# Antibody substitutions against an acyl carrier protein

Target, the acyl carrier protein of *Oleidesulfovibrio alaskensis*: MSVEEKVKKIIMDQLGVSAEEVKPEASFVEDLGADSLDLTELIMAMEEEFGTEIDDDDAQKILKVKDAIDYIAGKQ

Starting antibody Fv, with heavy (HC) and light (LC) chains each numbered sequentially: VH: EVHLVESGGGLVQPGRSLRLSCAASGFTLSDYSTHWVRQAPGKGLEWVSDIGILESLKGYADSVKGRFTVSRDNAKNSLYLQMNSLRGEDTAIYYCAKQKISRRGGITKFMDVWGQGTTVTVSS VL: DIQMTQSPILLSASVGDRVTITCRASQSIRNRLNWYQQRTNGSPRLLIYAASTLASGVPSRFSGSGSGTDFTLTINSLQPDDEADYYCQQKYGRYPITFGAGTRLEIK

Modelled complex:
């Protein structure tokens, strides 16, 4: 399973969105309904799955689905 | 008509193993997080384990960590609970449950569909 | 872990009564509180999610309220079929799911 497929499934698990809603340009807050707690949980789920640490500065830049995918892909 | 049906319960001696199954019909199990919840005789509900849409996202109650393993077979549309090193306190009715997520007024998660349960008795 | 304290443990009431069941969380869980009904020999059934939203098919005589740490389930105009055990349940953050110990509602 690719990094992109895994990240999309994590987003579906955490935010309850469909695969069709997890488009690269979708904003977690504005399009997918996440609040700050939801974003924290999403970041922690990504850290756990990919065995990486996402510091607060980097987490603040992860605003859209594409940002999450690109960040993890850059670490792999 | 959405259904979950548990099976595999029975009477076993302490220290032995059992595998519980939960067959889903009317929906694709891998599109949802799913849970195992148990209820000891005359007692309340106790969460045991969950597995996410991404299968590597698994959780366990402290009382079962290291002894129980949750898994899913997408081809069979079934959820499993492998229970090893069983103890008397594992005696319970075991339910599987489907999670639903509401996005209205924040992200909230709840168990909207439950099976009928399967009974596990751990006794000498 | 988040402890859920439910009261009363046992409640006895008559058809037509208004009853309340309370649930207190050991820390704030915002609105991440659900209520379930379990009749004798039955499986749990979702009644209320997100503290106050009725699940599909649940009669309007059931209502939920509260946020943060203190929550109530109210049953107006109690019916014979409401005899059951009732459980609150939290799903907040990364904490393990926990249930209250339950309230048994008996109809006189």
């Amino acid at each position: 399973m690719s990094v992109e497929e895994k990240v999309k499934k994590i987003i579906m698990d955490q935010l309850g969105v469909s695969a069709e809603e997890v488009k690269p340009e979708a904003s977690f807050v504005e399009d997918l309904g996440a609040d700050s707690l939801d974003l924290t949980e999403l970041i922690m789920a990504m850290e756990e799955e990919f065995g990486t640490e996402i510091d607060d500065d980097d987490a603040q830049k992860i605003l859209k689905v594409k940002d999450a995918i690109d960040y993890i892909a850059g670490k792999q | 008509e959405v259904h979950l049906v548990e099976s595999g319960g029975g009477l076993v001696q302490p220290g032995r193993s059992l595998r519980l199954s939960c067959a889903a019909s009317g929906f694709t199990l891998s599109d949802y997080s799913t849970h195992w919840v148990r209820q000891a005789p005359g007692k309340g509900l106790e969460w045991v384990s969950d597995i996410g849409i991404l299968e590597s996202l698994k959780g366990y109650a402290d009382s079962v960590k290291g002894r129980f393993t949750v898994s899913r077979d997408n081809a069979k549309n079934s959820l499993y609970l492998q229970m090893n090193s069983l103890r008397g306190e594992d005696t319970a009715i075991y339910y599987c449950a489907k999670q639903k997520i509401s996005r209205r007024g924040g992200i909230t998660k709840f168990m909207d569909v439950w099976g009928q349960g399967t009974t596990v008795t751990v006794s000498s | 872990d988040i402890q859920m304290t439910q009261s009363p443990i046992l409640l006895s009431a008559s058809v037509g009564d208004r009853v309340t069941i309370t649930c207190r969380a050991s820390q704030s869980i915002r609105n991440r509180l659900n209520w379930y009904q379990q009749r004798t020999n039955g499986s749990p059934r979702l009644l209320i999610y997100a503290a106050s939203t009725l699940a599909s098919g649940v009669p309007s005589r059931f209502s939920g309220s509260g946020s943060g740490t203190d929550f109530t389930l109210t049953i107006n105009s109690l019916q014979p079929d409401d005899e059951a055990d009732y459980y609150c349940q939290q799903k907040y953050g990364r904490y393990p799911i926990t249930f209250g110990a339950g309230t048994r509602l008996e109809i006189k």

All structures and binding outcomes here are computed predictions, not measurements.

## 1. HC R103L and LC R32H

HC R103 touches target V17 and salt-bridges E21, while LC R32 pairs with target D35 and D38. What effect should HC R103L with LC R32H have?

Result: Binding is expected to diminish, so the parent sequence stays. Both new residues only graze the target, and the lost salt bridges probably outweigh new backbone hydrogen bonds elsewhere.

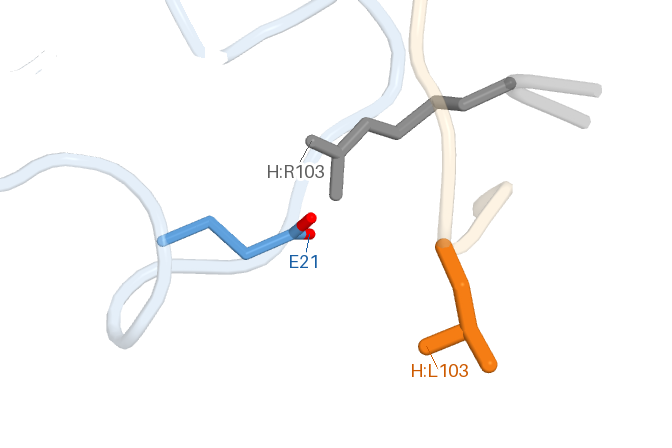
HC R103L near target E21, with the old binder overlaid on the new pose (old side chain gray, new orange, target blue). The close-ups each come from a single predicted structure, whose polar contacts are dashed; the text follows the consensus of the predictions, so the two can differ.

## 2. HC L54D and HC K109Y

HC L54 lies against target M1, K9, I10 and E49, and its backbone hydrogen-bonds to D13. HC K109 grazes target D13, Q14 and E41. Would HC L54D with HC K109Y leave binding unaffected?

Result: No, predicted binding drops sharply, and the variant is discarded. No reliable complex emerges. Aspartate may be unwelcome beside target I10 and E49.

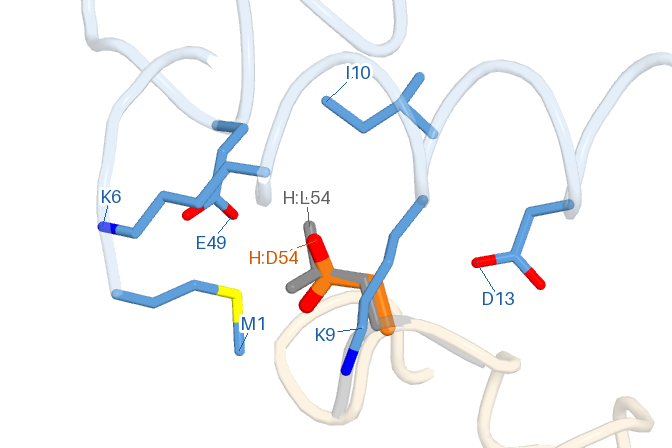
HC L54D overlaid on the parent pose, with target M1, K9, I10 and E49.

## 3. HC S33R and HC I107T

HC S33 hydrogen-bonds to target D13, and HC I107 rests against target L15 and D38. Would swapping in HC S33R and HC I107T be an upgrade?

Result: Yes, a predicted upgrade, and this becomes the parent sequence. HC R33 salt-bridges target D13, while HC T107 retains target L15 and hydrogen-bonds to D38. HC L57 also shifts from target D13 to E48 and E49. Both substitutions plausibly give a carboxylate a better partner.

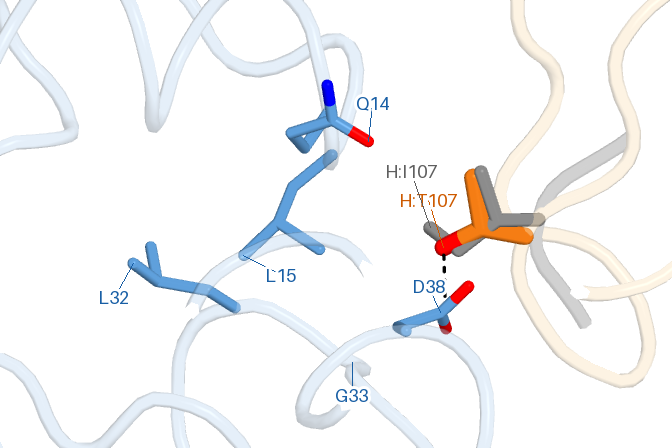
HC I107T with target Q14, L15, L32, G33 and D38.

## 4. HC L54A and LC G93R

HC L54 covers target M1, K6, K9, I10 and E49, and the LC G93 backbone hydrogen-bonds to target E41. What is expected from HC L54A with LC G93R?

Result: Binding is expected to diminish greatly, and neither substitution is kept. The binding geometry is uncertain. Alanine may leave a gap, while arginine could crowd the light-chain loop.

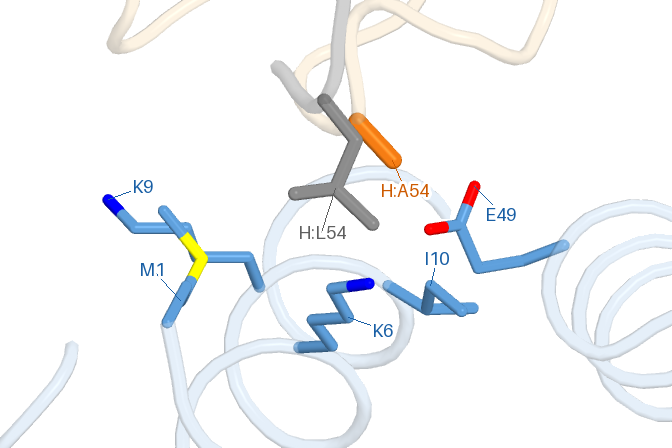
HC L54A overlaid on the parent pose, with target M1, K6, K9, I10 and E49.

## 5. HC L54Y and HC K109H

HC L54 occupies that same patch, while HC K109 hydrogen-bonds to target Q14 and salt-bridges E41. Is binding indifferent to HC L54Y with HC K109H?

Result: No, modelled binding falls steeply, and the parent sequence stands. The tyrosine hydrogen-bonds to target E49 but loses I10, the histidine holds no lasting contact, and the antibody shifts. Extra bulk, lost charge or both may be responsible.

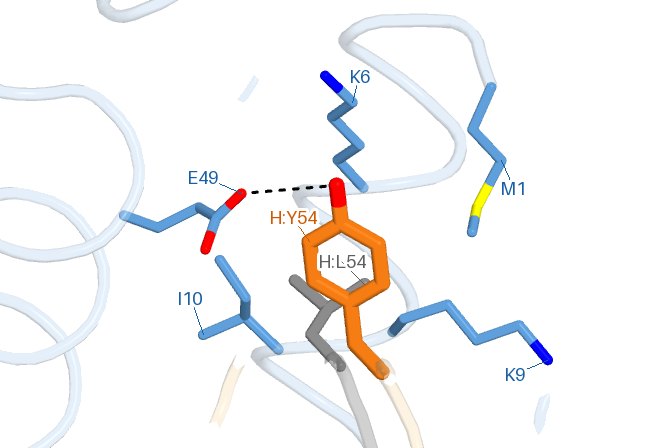
HC L54Y with target M1, K6, K9, I10 and E49.

## 6. HC G52S and LC R32Q

HC G52 grazes target D13, while LC R32 salt-bridges target D35 and D38 and touches L37. Would HC G52S with LC R32Q improve binding?

Result: No, a predicted downgrade, which is not retained. Serine adds no contact, and glutamine keeps only target L37. Losing positive charge beside two aspartates is the likely cost.

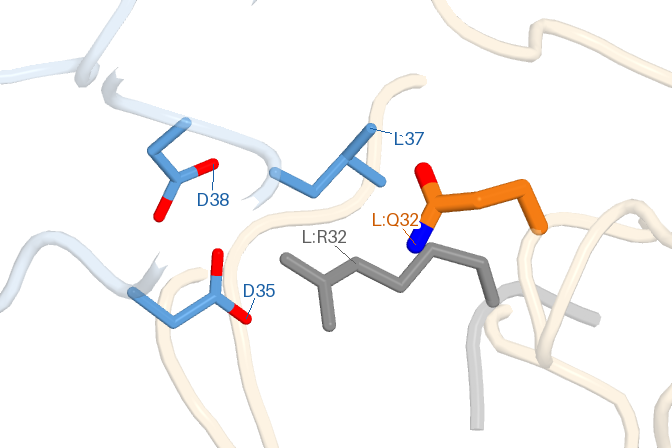
LC R32Q with target D35, L37 and D38.

## 7. HC I53F and HC G106A

HC I53 nestles against target K9, M12 and D13, and HC G106 brushes target D35. How should HC I53F with HC G106A affect binding?

Result: Binding is expected to weaken greatly, so both are dropped. The antibody cannot be placed with confidence. The ring may be too bulky, or the loop may need glycine's flexibility.

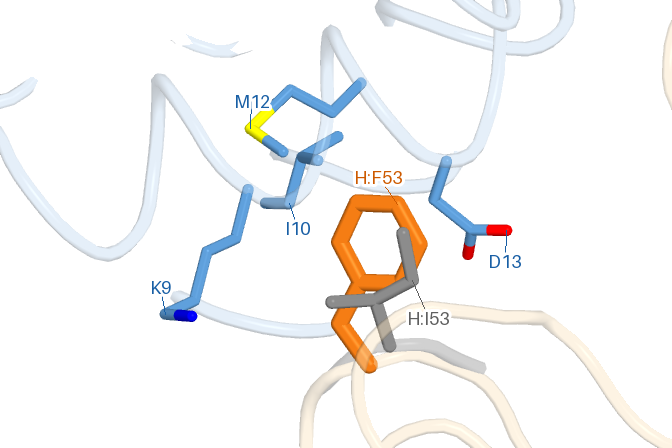
HC I53F overlaid on the parent pose, with target K9, I10, M12 and D13.

## 8. HC I53A and HC L54V

Together, HC I53 and HC L54 cover target M1, K6, K9, I10, M12, D13 and E49. Would HC I53A with HC L54V leave binding unchanged?

Result: No, computed binding drops heavily, and the parent sequence remains. Alanine reaches only target D13, and valine only target K9. The shorter side chains apparently cover too little surface.

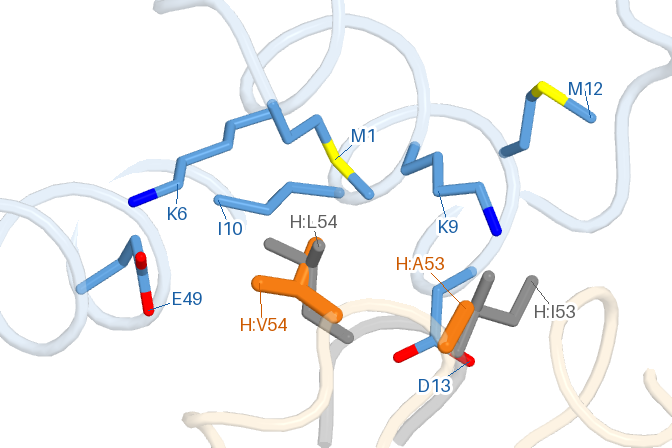
HC I53A and HC L54V with target M1, K6, K9, I10, M12, D13 and E49.

## 9. HC L57I and HC Q99S

HC L57 leans on target I10, E48 and E49, while HC Q99 skims target D13. Suppose HC L57I and HC Q99S go in: is that an upgrade?

Result: No, a large predicted downgrade, and it is set aside. Isoleucine makes only glancing contacts, and serine none that persist. Branching nearer the backbone may spoil the fit leucine achieves.

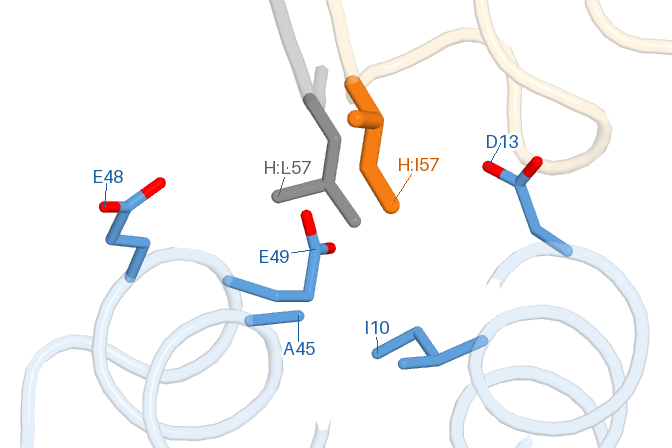
HC L57I with target I10, D13, A45, E48 and E49.

## 10. HC L54E and LC Y92H

HC L54 sits on the patch around target I10, and LC Y92 lies against target L37. What effect should HC L54E with LC Y92H have?

Result: Binding is expected to diminish sharply, and neither carries forward. No dependable pose is found, but both substitutions make a packing residue more polar, which probably hurts.

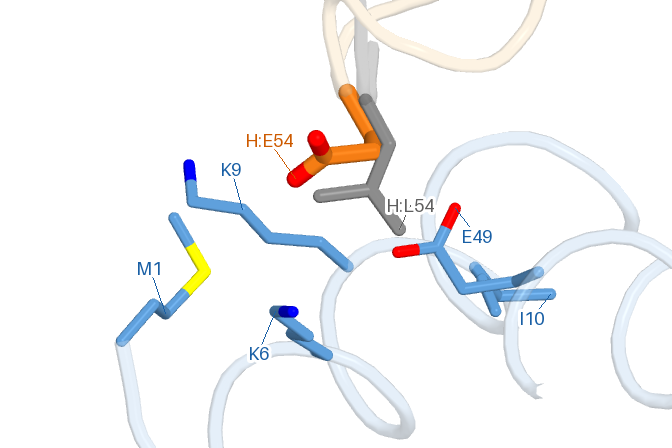
HC L54E with target M1, K6, K9, I10 and E49.

## 11. HC G52R and LC R30Y

HC G52 scarcely reaches target D13, while LC R30 salt-bridges target D35 and hydrogen-bonds to S36. Is it true that HC G52R with LC R30Y leaves binding unaffected?

Result: No, predicted binding rises, and this becomes the parent sequence. HC R52 lies against target D13 and salt-bridges E48, whereas LC Y30 makes no stable contact. The new arginine's contacts seem to outweigh those surrendered.

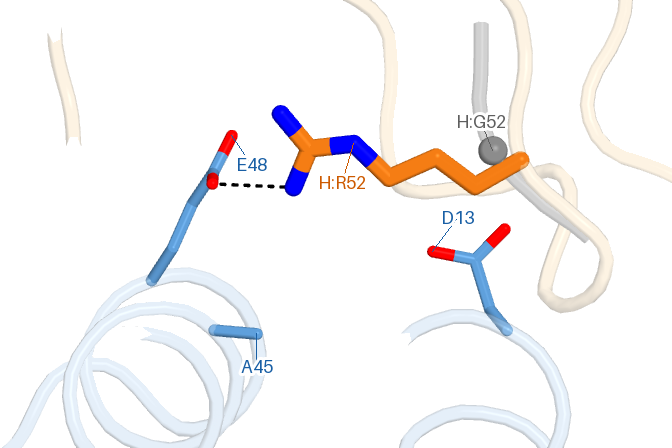
HC G52R with target D13, A45 and E48.

## 12. HC L57T and HC G105H

HC L57 contacts target I10, E48 and E49, and HC G105 grazes target D35. Would HC L57T with HC G105H be a step up?

Result: No, a large modelled step down, leaving the parent sequence unchanged. Threonine offers only a hydrogen bond to target E49, probably a poor trade for leucine's packing. Histidine still just grazes target D35, and HC R103 loses target V17.

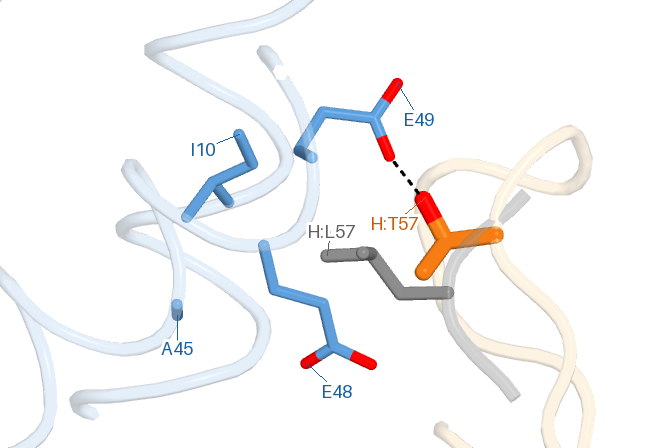
HC L57T with target I10, A45, E48 and E49.

## 13. HC R104P and LC R32K

HC R104 has no consistent target contact, while LC R32 salt-bridges target D35 and D38 and touches L37. What is expected from HC R104P with LC R32K?

Result: Binding is expected to strengthen, and both join the parent sequence. LC K32 keeps the bridge to target D35, while HC K109 takes over target D38. Proline makes no steady contact but might stiffen its loop. The contacts alone do not explain the gain.

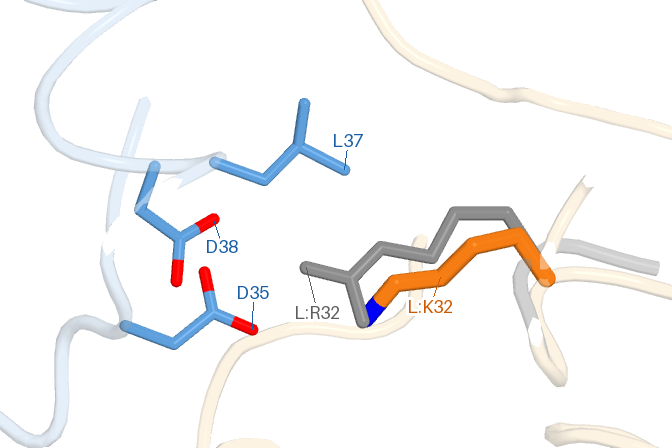
LC R32K with target D35, L37 and D38.

## 14. HC R52G and HC I53Y

HC R52 touches target D13 and salt-bridges E48, while HC I53 covers target K9, M12 and D13. Would binding stay the same with HC R52G and HC I53Y?

Result: No, predicted binding falls greatly, and the variant is dropped. Glycine forfeits the bridge to target E48, and tyrosine loses target K9. Either loss could matter, and a new bridge from LC K91 to target E41 apparently cannot compensate.

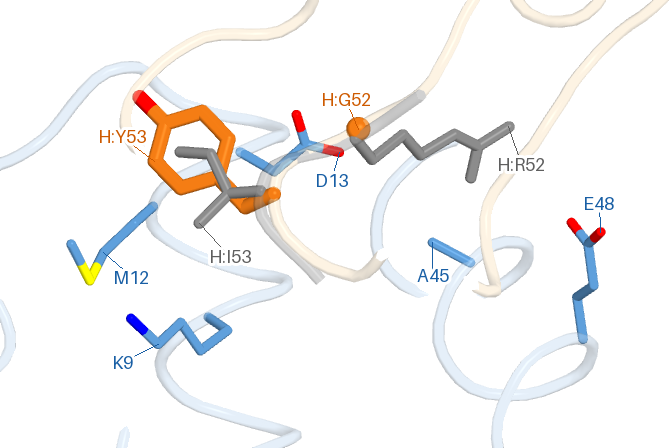
HC R52G and HC I53Y with target K9, M12, D13, A45 and E48.

## 15. HC L54K and HC G106A

HC L54 meets target M1, K6, K9, I10 and E49, while HC G106 shares a backbone hydrogen bond with target G33. Would HC L54K with HC G106A be an upgrade?

Result: No, a major computed downgrade, so the parent sequence holds. There is no trustworthy pose. Lysine may be repelled by target K6 and K9, and alanine may strain its loop.

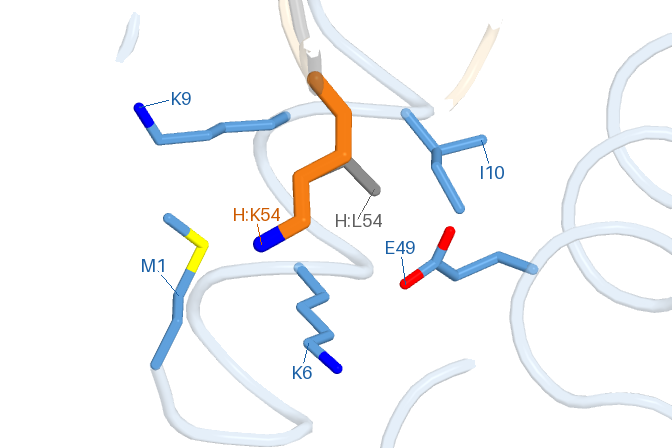
HC L54K overlaid on the parent pose, with target M1, K6, K9, I10 and E49.

## 16. HC R52V and HC T107K

HC R52 engages target D13 and E48, while HC T107 touches target L15 and hydrogen-bonds to D38. What should HC R52V with HC T107K do to binding?

Result: Binding is expected to diminish greatly, and neither is kept. The arrangement of the complex is unresolved. Valine cannot form a salt bridge, and lysine may be too long for threonine's niche.

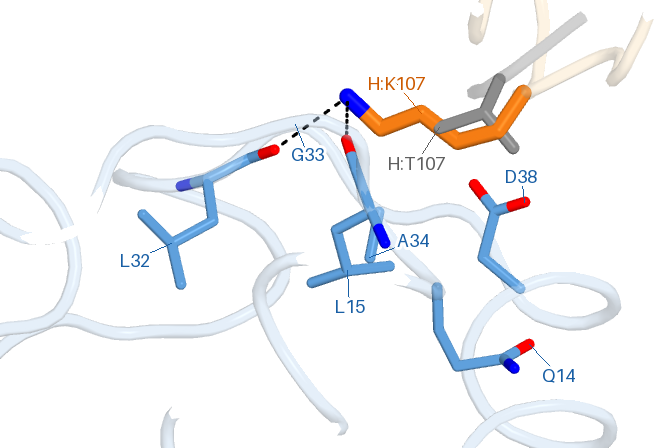
HC T107K with target Q14, L15, L32, G33, A34 and D38.

## The final design

Variant 13 is the best overall, with far better predicted binding than the start and a confidently modelled interface. It carries HC S33R, G52R, R104P and I107T, plus LC R30Y and R32K.

Final sequence: VH: EVHLVESGGGLVQPGRSLRLSCAASGFTLSDYRTHWVRQAPGKGLEWVSDIRILESLKGYADSVKGRFTVSRDNAKNSLYLQMNSLRGEDTAIYYCAKQKISRPGGTTKFMDVWGQGTTVTVSS VL: DIQMTQSPILLSASVGDRVTITCRASQSIYNKLNWYQQRTNGSPRLLIYAASTLASGVPSRFSGSGSGTDFTLTINSLQPDDEADYYCQQKYGRYPITFGAGTRLEIK

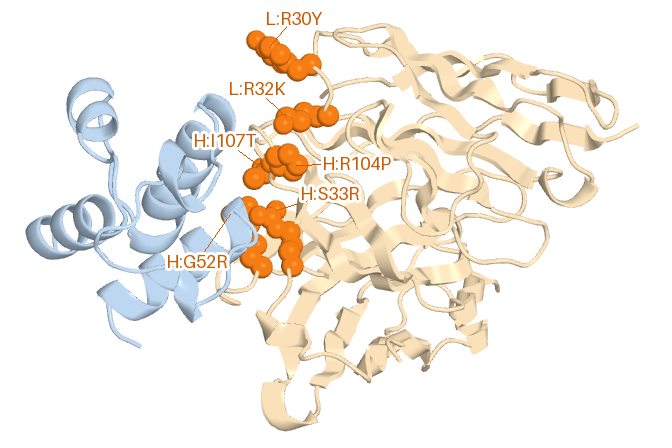
The final complex, with the target pale blue, the antibody pale orange and substituted side chains as orange spheres.

## What this target wants

Substitutions came in pairs, so individual preferences are inferred.

The predictions favor positive side chains facing the target's acids: HC R33 at D13, HC R52 at E48, HC R103 at E21, HC K109 at D38 and E41, and lysine or arginine at LC 32 beside D35. At HC 107 they favor compact, polar threonine, which serves both target L15 and D38.

They also favor closely fitted aliphatic residues, HC I53, L54 and L57, against the surface around target K9, I10, M12 and E49. Every variant that alters one of them is predicted to bind far worse, even with a swap as mild as HC L57I. The changes to avoid are resizing, rebranching or adding polarity to this trio, removing the positive charge at HC 52, HC 103, HC 109 or LC 32, and possibly replacing the glycine at HC 106.